Student: What is the target, and where is its site?

Tutor: It is a DUF4406 domain-containing protein from Corynebacterium, possibly just one domain. The site spans a helix, neighbouring strands and loops. Every structure and verdict here comes from computation, with nothing measured.

Student: The target sequence is: MTQIAMYLAGPMTGIPEYNYPTFHAAANKFRAAGYTVLSPAEDEYESQLTAPLPENAEHKYDHYLRLGIEKLLKADAVHMLQGWQSSAGATLEHDIAQKLRLAITYEEPPAS

The starting binder, a nanobody, is: EVQLVESGGGLVQAGGSLRLSCVASGIITDDTVLAWYRQPPGNERDWVATIWRGFTKYADSVKGRFTVSRDNAKNTLYLQMNSLEPEDTATYYCWDLNRDIWGQGTLVTVSS

Co-folded model of the target and the binder:
Amino acid sequence: MTQIAMYLAGPMTGIPEYNYPTFHAAANKFRAAGYTVLSPAEDEYESQLTAPLPENAEHKYDHYLRLGIEKLLKADAVHMLQGWQSSAGATLEHDIAQKLRLAITYEEPPAS
Amino acid sequence: EVQLVESGGGLVQAGGSLRLSCVASGIITDDTVLAWYRQPPGNERDWVATIWRGFTKYADSVKGRFTVSRDNAKNTLYLQMNSLEPEDTATYYCWDLNRDIWGQGTLVTVSS
Repeated sequence: MTQIAMYLAGPMTGIPEYNYPTFHAAANKFRAAGYTVLSPAEDEYESQLTAPLPENAEHKYDHYLRLGIEKLLKADAVHMLQGWQSSAGATLEHDIAQKLRLAITYEEPPAS
Repeated sequence: EVQLVESGGGLVQAGGSLRLSCVASGIITDDTVLAWYRQPPGNERDWVATIWRGFTKYADSVKGRFTVSRDNAKNTLYLQMNSLEPEDTATYYCWDLNRDIWGQGTLVTVSS
């Protein structure tokens, strides 16, 4: 049976703990609703964020962006977390998702 | 403030059918990820079904017996439950995953 794989995109750089708690909460929610979830916060590539890193910060950013794009290319759909519009990586991933015609859904603030 | 209200629960004999409704006070669209959960007496909530756009998914325990659908013009999510069994007895909740809000639930009791 084909499972829909949903990639999570949102801000990470400059946020405490690389915003991992937000990504984990979203992953739990969508998995509880029957989705397969691909999260930049969860695999062996992401565990390398804690390893000694190259001294060149530009190469570090490009490396992790490439890893995220690789996961995105495996997805059928994308969920955009709040704040994604202010993240260069997330906005790029959003543009790629649109160009690939992936289904996109968005986190919304609590209803007023 | 968006709110979800379930209805259509009641007492039904095994083998019978019920149709549950969940009406949203705000706009839902094809991009809204909507789900049904149920909580059997004394147990944790269990996922039942999810709908997003034209994609539907079902828990194995209800597959082939339950059908989830939506009518965006009426801001309503439906659950058609056929061939009901005593094990289906539960309070049924709807869940908007984008807003992370739940309804108050509607009780379904299936007598043997």

Numbering runs sequentially along each chain, without an antibody scheme, and the best design so far is the reference. Binder Val33, in CDR1, rests against target Phe30, Tyr35 and Thr105. Is the V33K mutant worth pursuing?

Tutor: No, it is predicted to bind far worse. No reliable pose emerges, probably because a long, charged lysine suits this largely nonpolar patch poorly.

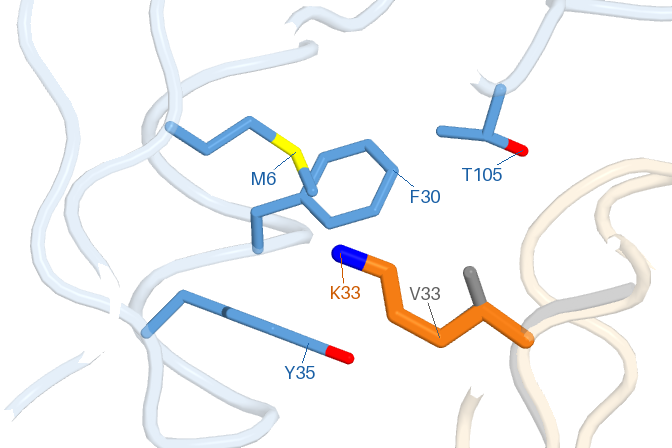
V33K on the earlier pose near target Phe30, Tyr35 and Thr105, with the old side chain gray, the new orange and target residues blue. Each close-up shows one of several predicted models, with close polar atoms joined by dashes; a bond that most other predictions lack is treated as absent in the text.

Student: Binder Asp31 makes a backbone hydrogen bond to target Thr105, while Thr50 in CDR2 bonds to target Ala33's backbone and touches Tyr35. How does D31Y with T50F compare?

Tutor: It probably falls far below the reference, and the complex cannot be placed confidently. Two bulky rings may crowd the interface, but neither can be blamed alone.

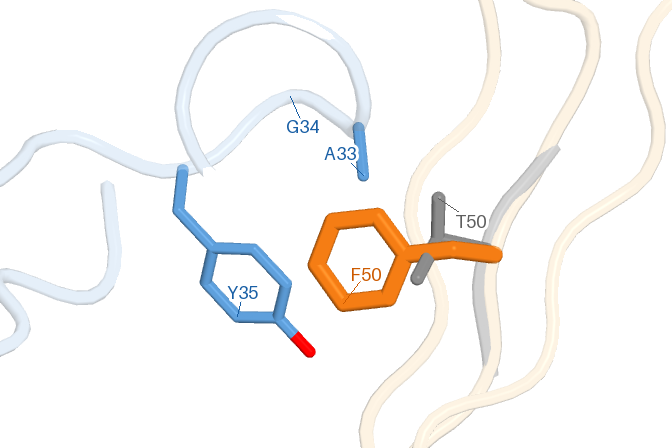
T50F on the earlier pose, near target Ala33, Gly34 and Tyr35.

Student: Binder Trp52, in CDR2, covers target Met6, Tyr35, Ala77, Ala103 and Thr105. Does W52I strengthen binding?

Tutor: No, predicted binding gets much weaker, with no dependable pose. Isoleucine is hydrophobic too, but presumably too small to replace that broad ring.

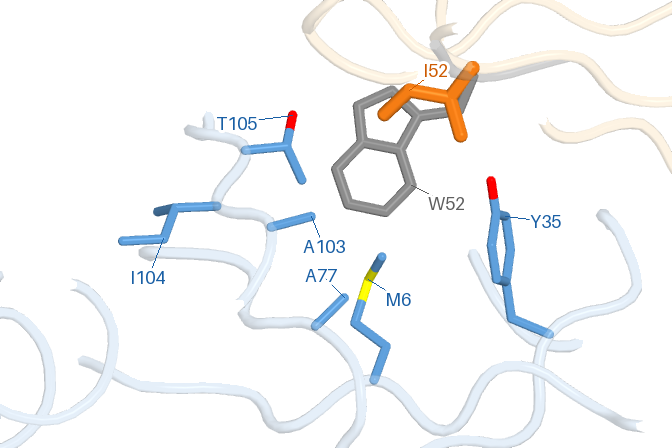
W52I on the earlier pose, near target Met6, Tyr35, Ala77 and Ala103.

Student: Binder Arg99, in CDR3, forms a salt bridge with target Glu108. Is R99I worth pursuing?

Tutor: No, it is expected to bind worse. Its pose is uncertain, but isoleucine cannot pair with a carboxylate, a likely cost.

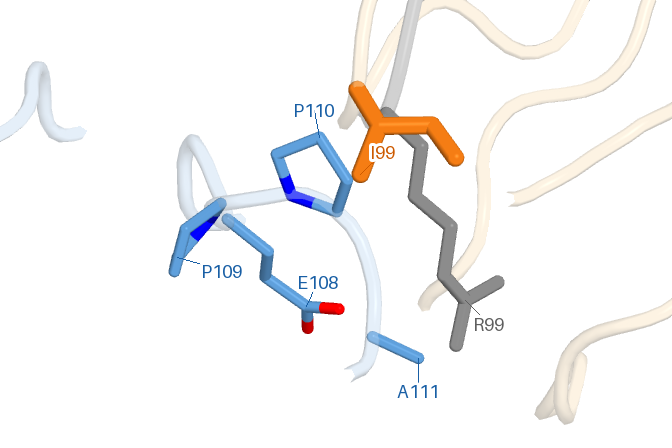
R99I near target Glu108, Pro109 and Pro110.

Student: In CDR2, binder Phe55 touches target Ile4, and Lys57 touches target Gly34. Evaluate F55M with K57M.

Tutor: The pair probably outperforms the reference, and replaces it. Met55 keeps the Ile4 contact, while Met57 reaches target Ile4, Gly34 and Tyr35. Flexible, uncharged chains may fit this nonpolar surface better, though the credit cannot be divided.

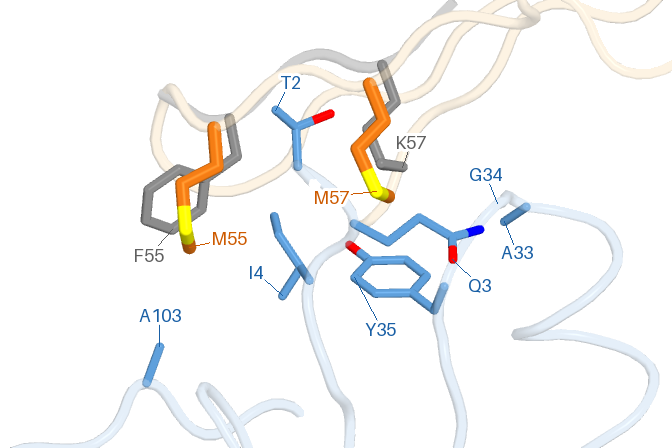
F55M and K57M near target Ile4, Gly34 and Tyr35.

Student: Binder Asn98, in CDR3, hydrogen-bonds to target Thr105 and the backbones of Tyr106 and Glu108. Does N98T strengthen binding?

Tutor: No, predicted binding stays about the same, so Asn98 remains. Thr98 merely leans on Glu108, and binder Asp31 loses its bond to Thr105. The contacts don't explain why this costs so little.

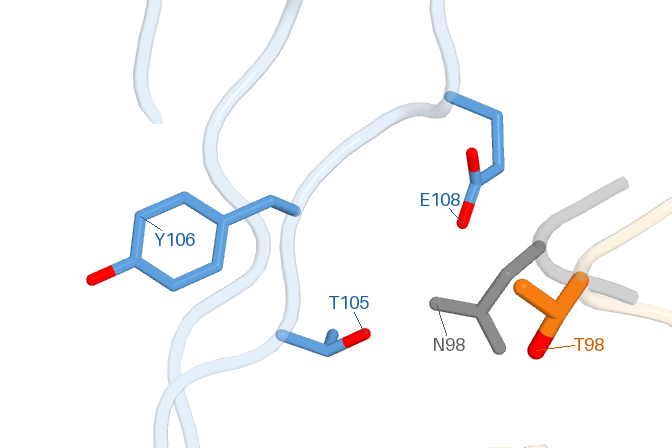
N98T near target Thr105, Tyr106 and Glu108.

Student: Binder Asp31 has just that backbone bond to target Thr105. Is D31N worth pursuing?

Tutor: Yes, it is predicted to bind far better and becomes the reference. Asn31 keeps that bond, adds others to target Thr105, Glu108 and the Tyr106 backbone, and sits against Tyr106. The likely reason is that an amide donates hydrogen bonds where aspartate cannot, and brings no negative charge toward Glu108.

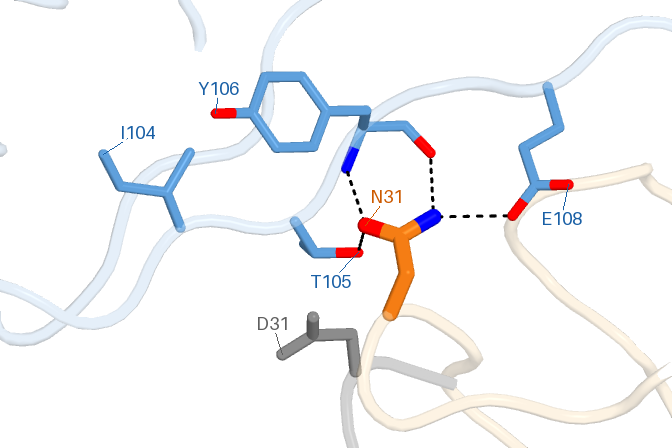
D31N near target Thr105, Tyr106 and Glu108.

Student: Binder Asn31 and Asn98 now both bond to target Thr105, Tyr106 and Glu108. How does N31W with N98Y compare?

Tutor: It probably underperforms the reference by a wide margin. Trp31 only grazes the target strand, while Tyr98 bonds to Thr105 and meets target Phe30 and His79. Losing most of the polar network may outweigh the new packing, though the edits aren't separated.

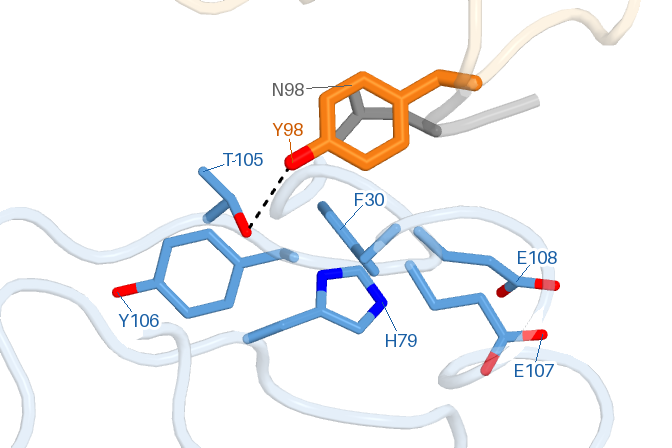
N98Y near target Phe30, His79 and Thr105.

Student: Binder Asn31 holds that network, and Tyr58 in CDR2 brushes target Met1. Does N31D with Y58G strengthen binding?

Tutor: No, modelled binding gets weaker. Asp31 retains only the backbone bond to target Thr105, and Gly58 makes no lasting contact. This fits the earlier preference for asparagine, although glycine may contribute.

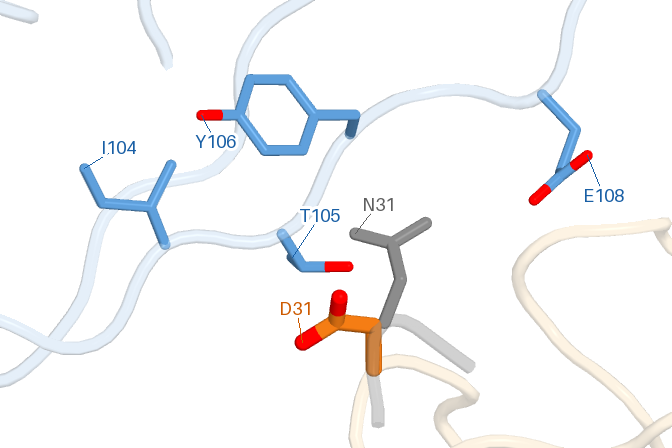
N31D near target Thr105, Tyr106 and Glu108.

Student: Binder Asp100, in CDR3, makes only faint contact with target Lys29. Is D100N worth pursuing?

Tutor: No, it is expected to bind far worse. The pose shifts, Asn100 has no consistent partner, and binder Thr50 and Trp95 lose touch with target Ala33 and Ala32, respectively. The negative charge may attract Lys29 or help shape the loop.

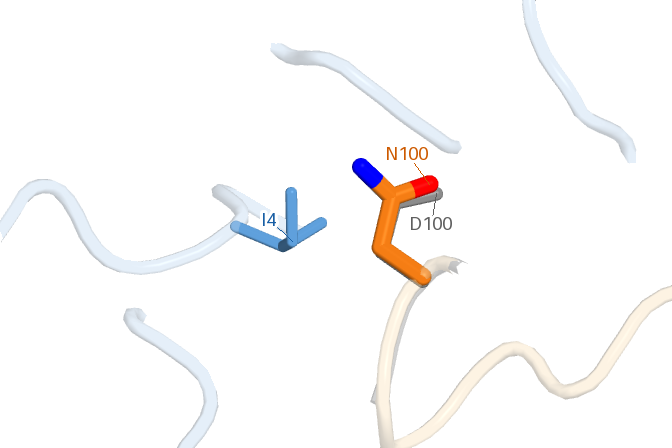
D100N near target Ile4, with the old binder laid onto the new pose.

Student: Binder Asn98 still bonds to target Thr105, Tyr106 and Glu108. Evaluate N98T with Asn31 present.

Tutor: It probably beats the reference, and is carried forward. Thr98 gives up those bonds and rests on Glu108, while binder Trp95 gains contact with target Ala33. Perhaps Asn31 now satisfies the same partners, making a second amide redundant. An edit's value can depend on its neighbours.

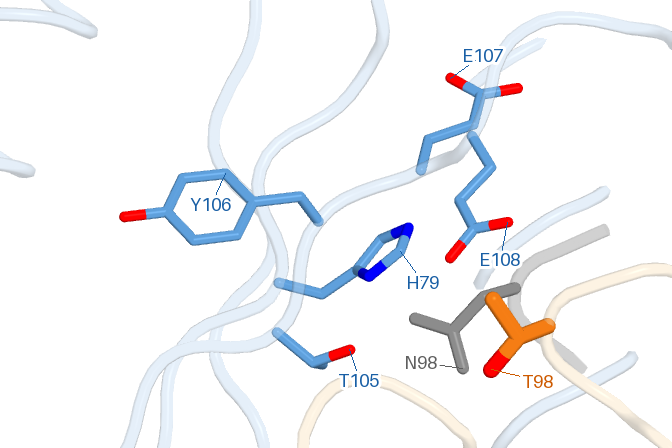
N98T near target Thr105, Tyr106 and Glu108.

Student: Binder Leu97, in CDR3, lies against target Lys29 and Phe30. Does L97F strengthen binding?

Tutor: No, predicted binding drops sharply, and no trustworthy pose is found. A rigid ring may be too bulky against this helix.

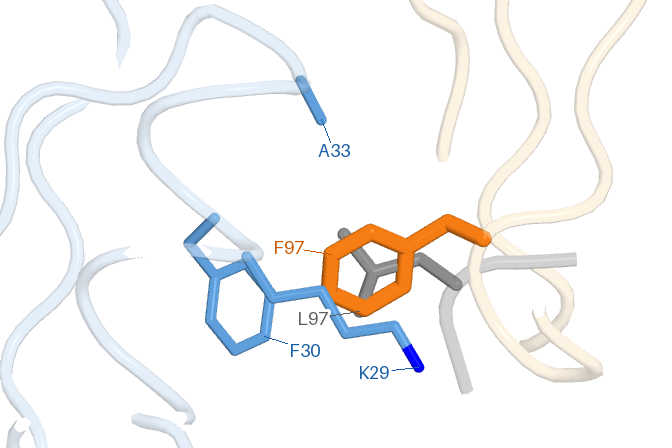
L97F near target Lys29, Phe30 and Ala33.

Student: Binder Asp100 still skims target Lys29. Is D100R worth pursuing?

Tutor: No, it is predicted to bind far worse, with its placement unresolved. Both replacements here remove the negative charge, suggesting that it matters, and arginine might also repel Lys29.

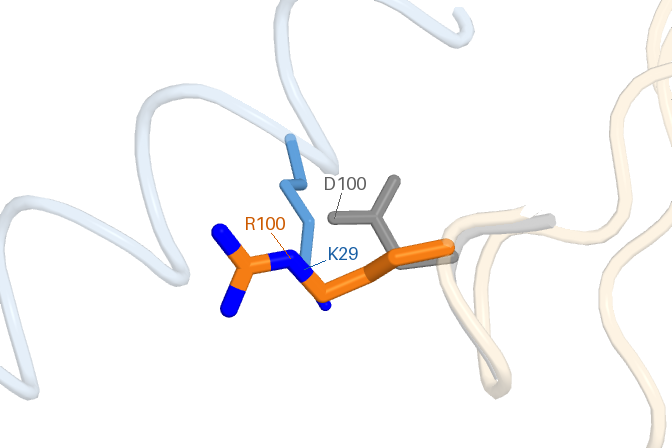
D100R on the earlier pose, near target Lys29.

Student: Binder Trp52 spans target Met6, Ala77 and Ala103 through Thr105, while Met57 touches target Ile4, Gly34 and Tyr35. How does W52L with M57Q compare?

Tutor: It probably lands far below the reference. The pose shifts, with Leu52 meeting target Ile4, Asp76 and Ala103, and Gln57 bonding to the target backbone at Ile4 and Ala33. Binder Asn31 loses its bonds to Thr105 and Tyr106. Given W52I, removing tryptophan is a plausible cause, but glutamine's share is unknown.

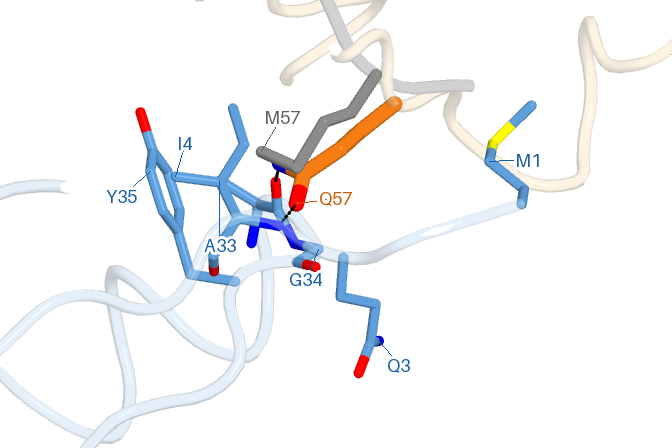
M57Q near target Ile4, Ala33, Gly34 and Tyr35.

Student: Binder Val33 now only lightly touches target Phe30, Tyr35 and Thr105. Does V33N strengthen binding?

Tutor: No, computed binding gets much weaker. The nanobody adopts a different pose, where Asn33 grazes target Leu102, Ala103 and Ile104. As with lysine, a polar group seems unwelcome at this position.

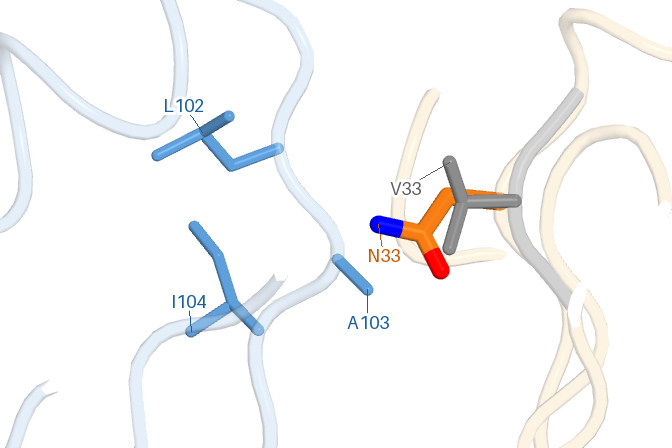
V33N near target Leu102, Ala103 and Ile104, with the old binder laid onto the new pose.

Student: Binder Tyr58 just reaches target Met1. Is Y58V worth pursuing?

Tutor: Not for binding, which is predicted to be about unchanged, so Tyr58 stays. Val58 touches Met1 just as lightly, suggesting the ring adds little.

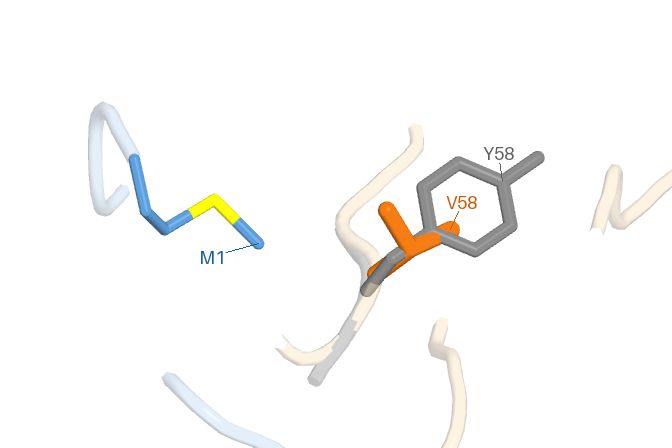
Y58V near target Met1.

Student: Binder Met57 sits on target Ile4, Gly34 and Tyr35. Evaluate M57L.

Tutor: It probably matches the reference, which keeps Met57. Leu57 preserves those contacts and adds target Thr2, so either nonpolar chain appears to serve.

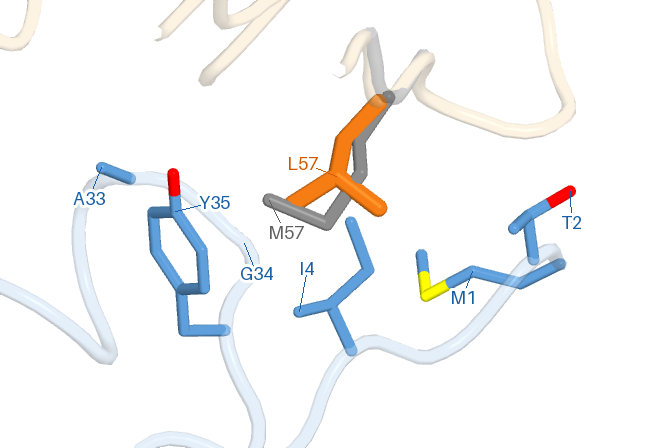
M57L near target Thr2, Ile4, Gly34 and Tyr35.

Student: Which design is best overall?

Tutor: The one carrying D31N, F55M, K57M and N98T, with a confidently modelled interface and far better predicted binding than the start: EVQLVESGGGLVQAGGSLRLSCVASGIITDNTVLAWYRQPPGNERDWVATIWRGMTMYADSVKGRFTVSRDNAKNTLYLQMNSLEPEDTATYYCWDLTRDIWGQGTLVTVSS

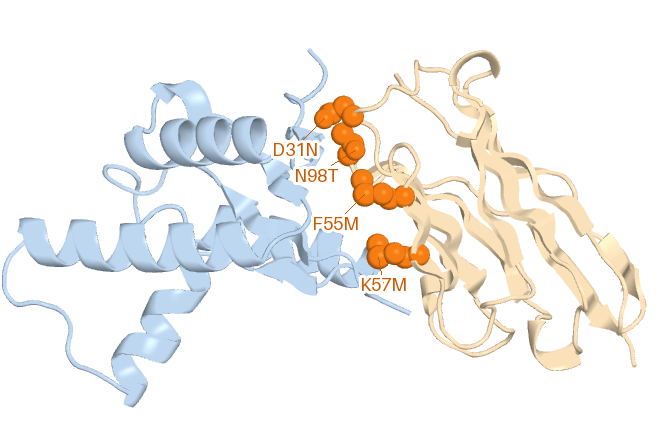
The final complex, with the target pale blue, the binder pale orange and side chains that differ from the start as orange spheres.

Student: What does this target want from a binder?

Tutor: The predictions favor a nonpolar centre with well-placed polar partners beside it. On the binder, that means broad Trp52 over the target strands, small nonpolar Val33, and Leu97 against target Lys29 and Phe30. Methionines at binder positions 55 and 57 suit the patch around target Ile4, and leucine also serves at 57. Binder Tyr37, Trp47, Thr50 and Trp95 hold the helix end around target Ala32 and Ala33, though none is tested alone.

For polar contacts, they favor binder Asn31 bonding to target Thr105, Tyr106 and Glu108, threonine at 98 once Asn31 is present, and Arg99 paired with Glu108. They argue against shrinking binder Trp52, making Val33 polar, putting a ring at 97, or removing the charge at 99 or 100. Even lightly touching residues such as Val33 and Asp100 can matter greatly to predicted binding.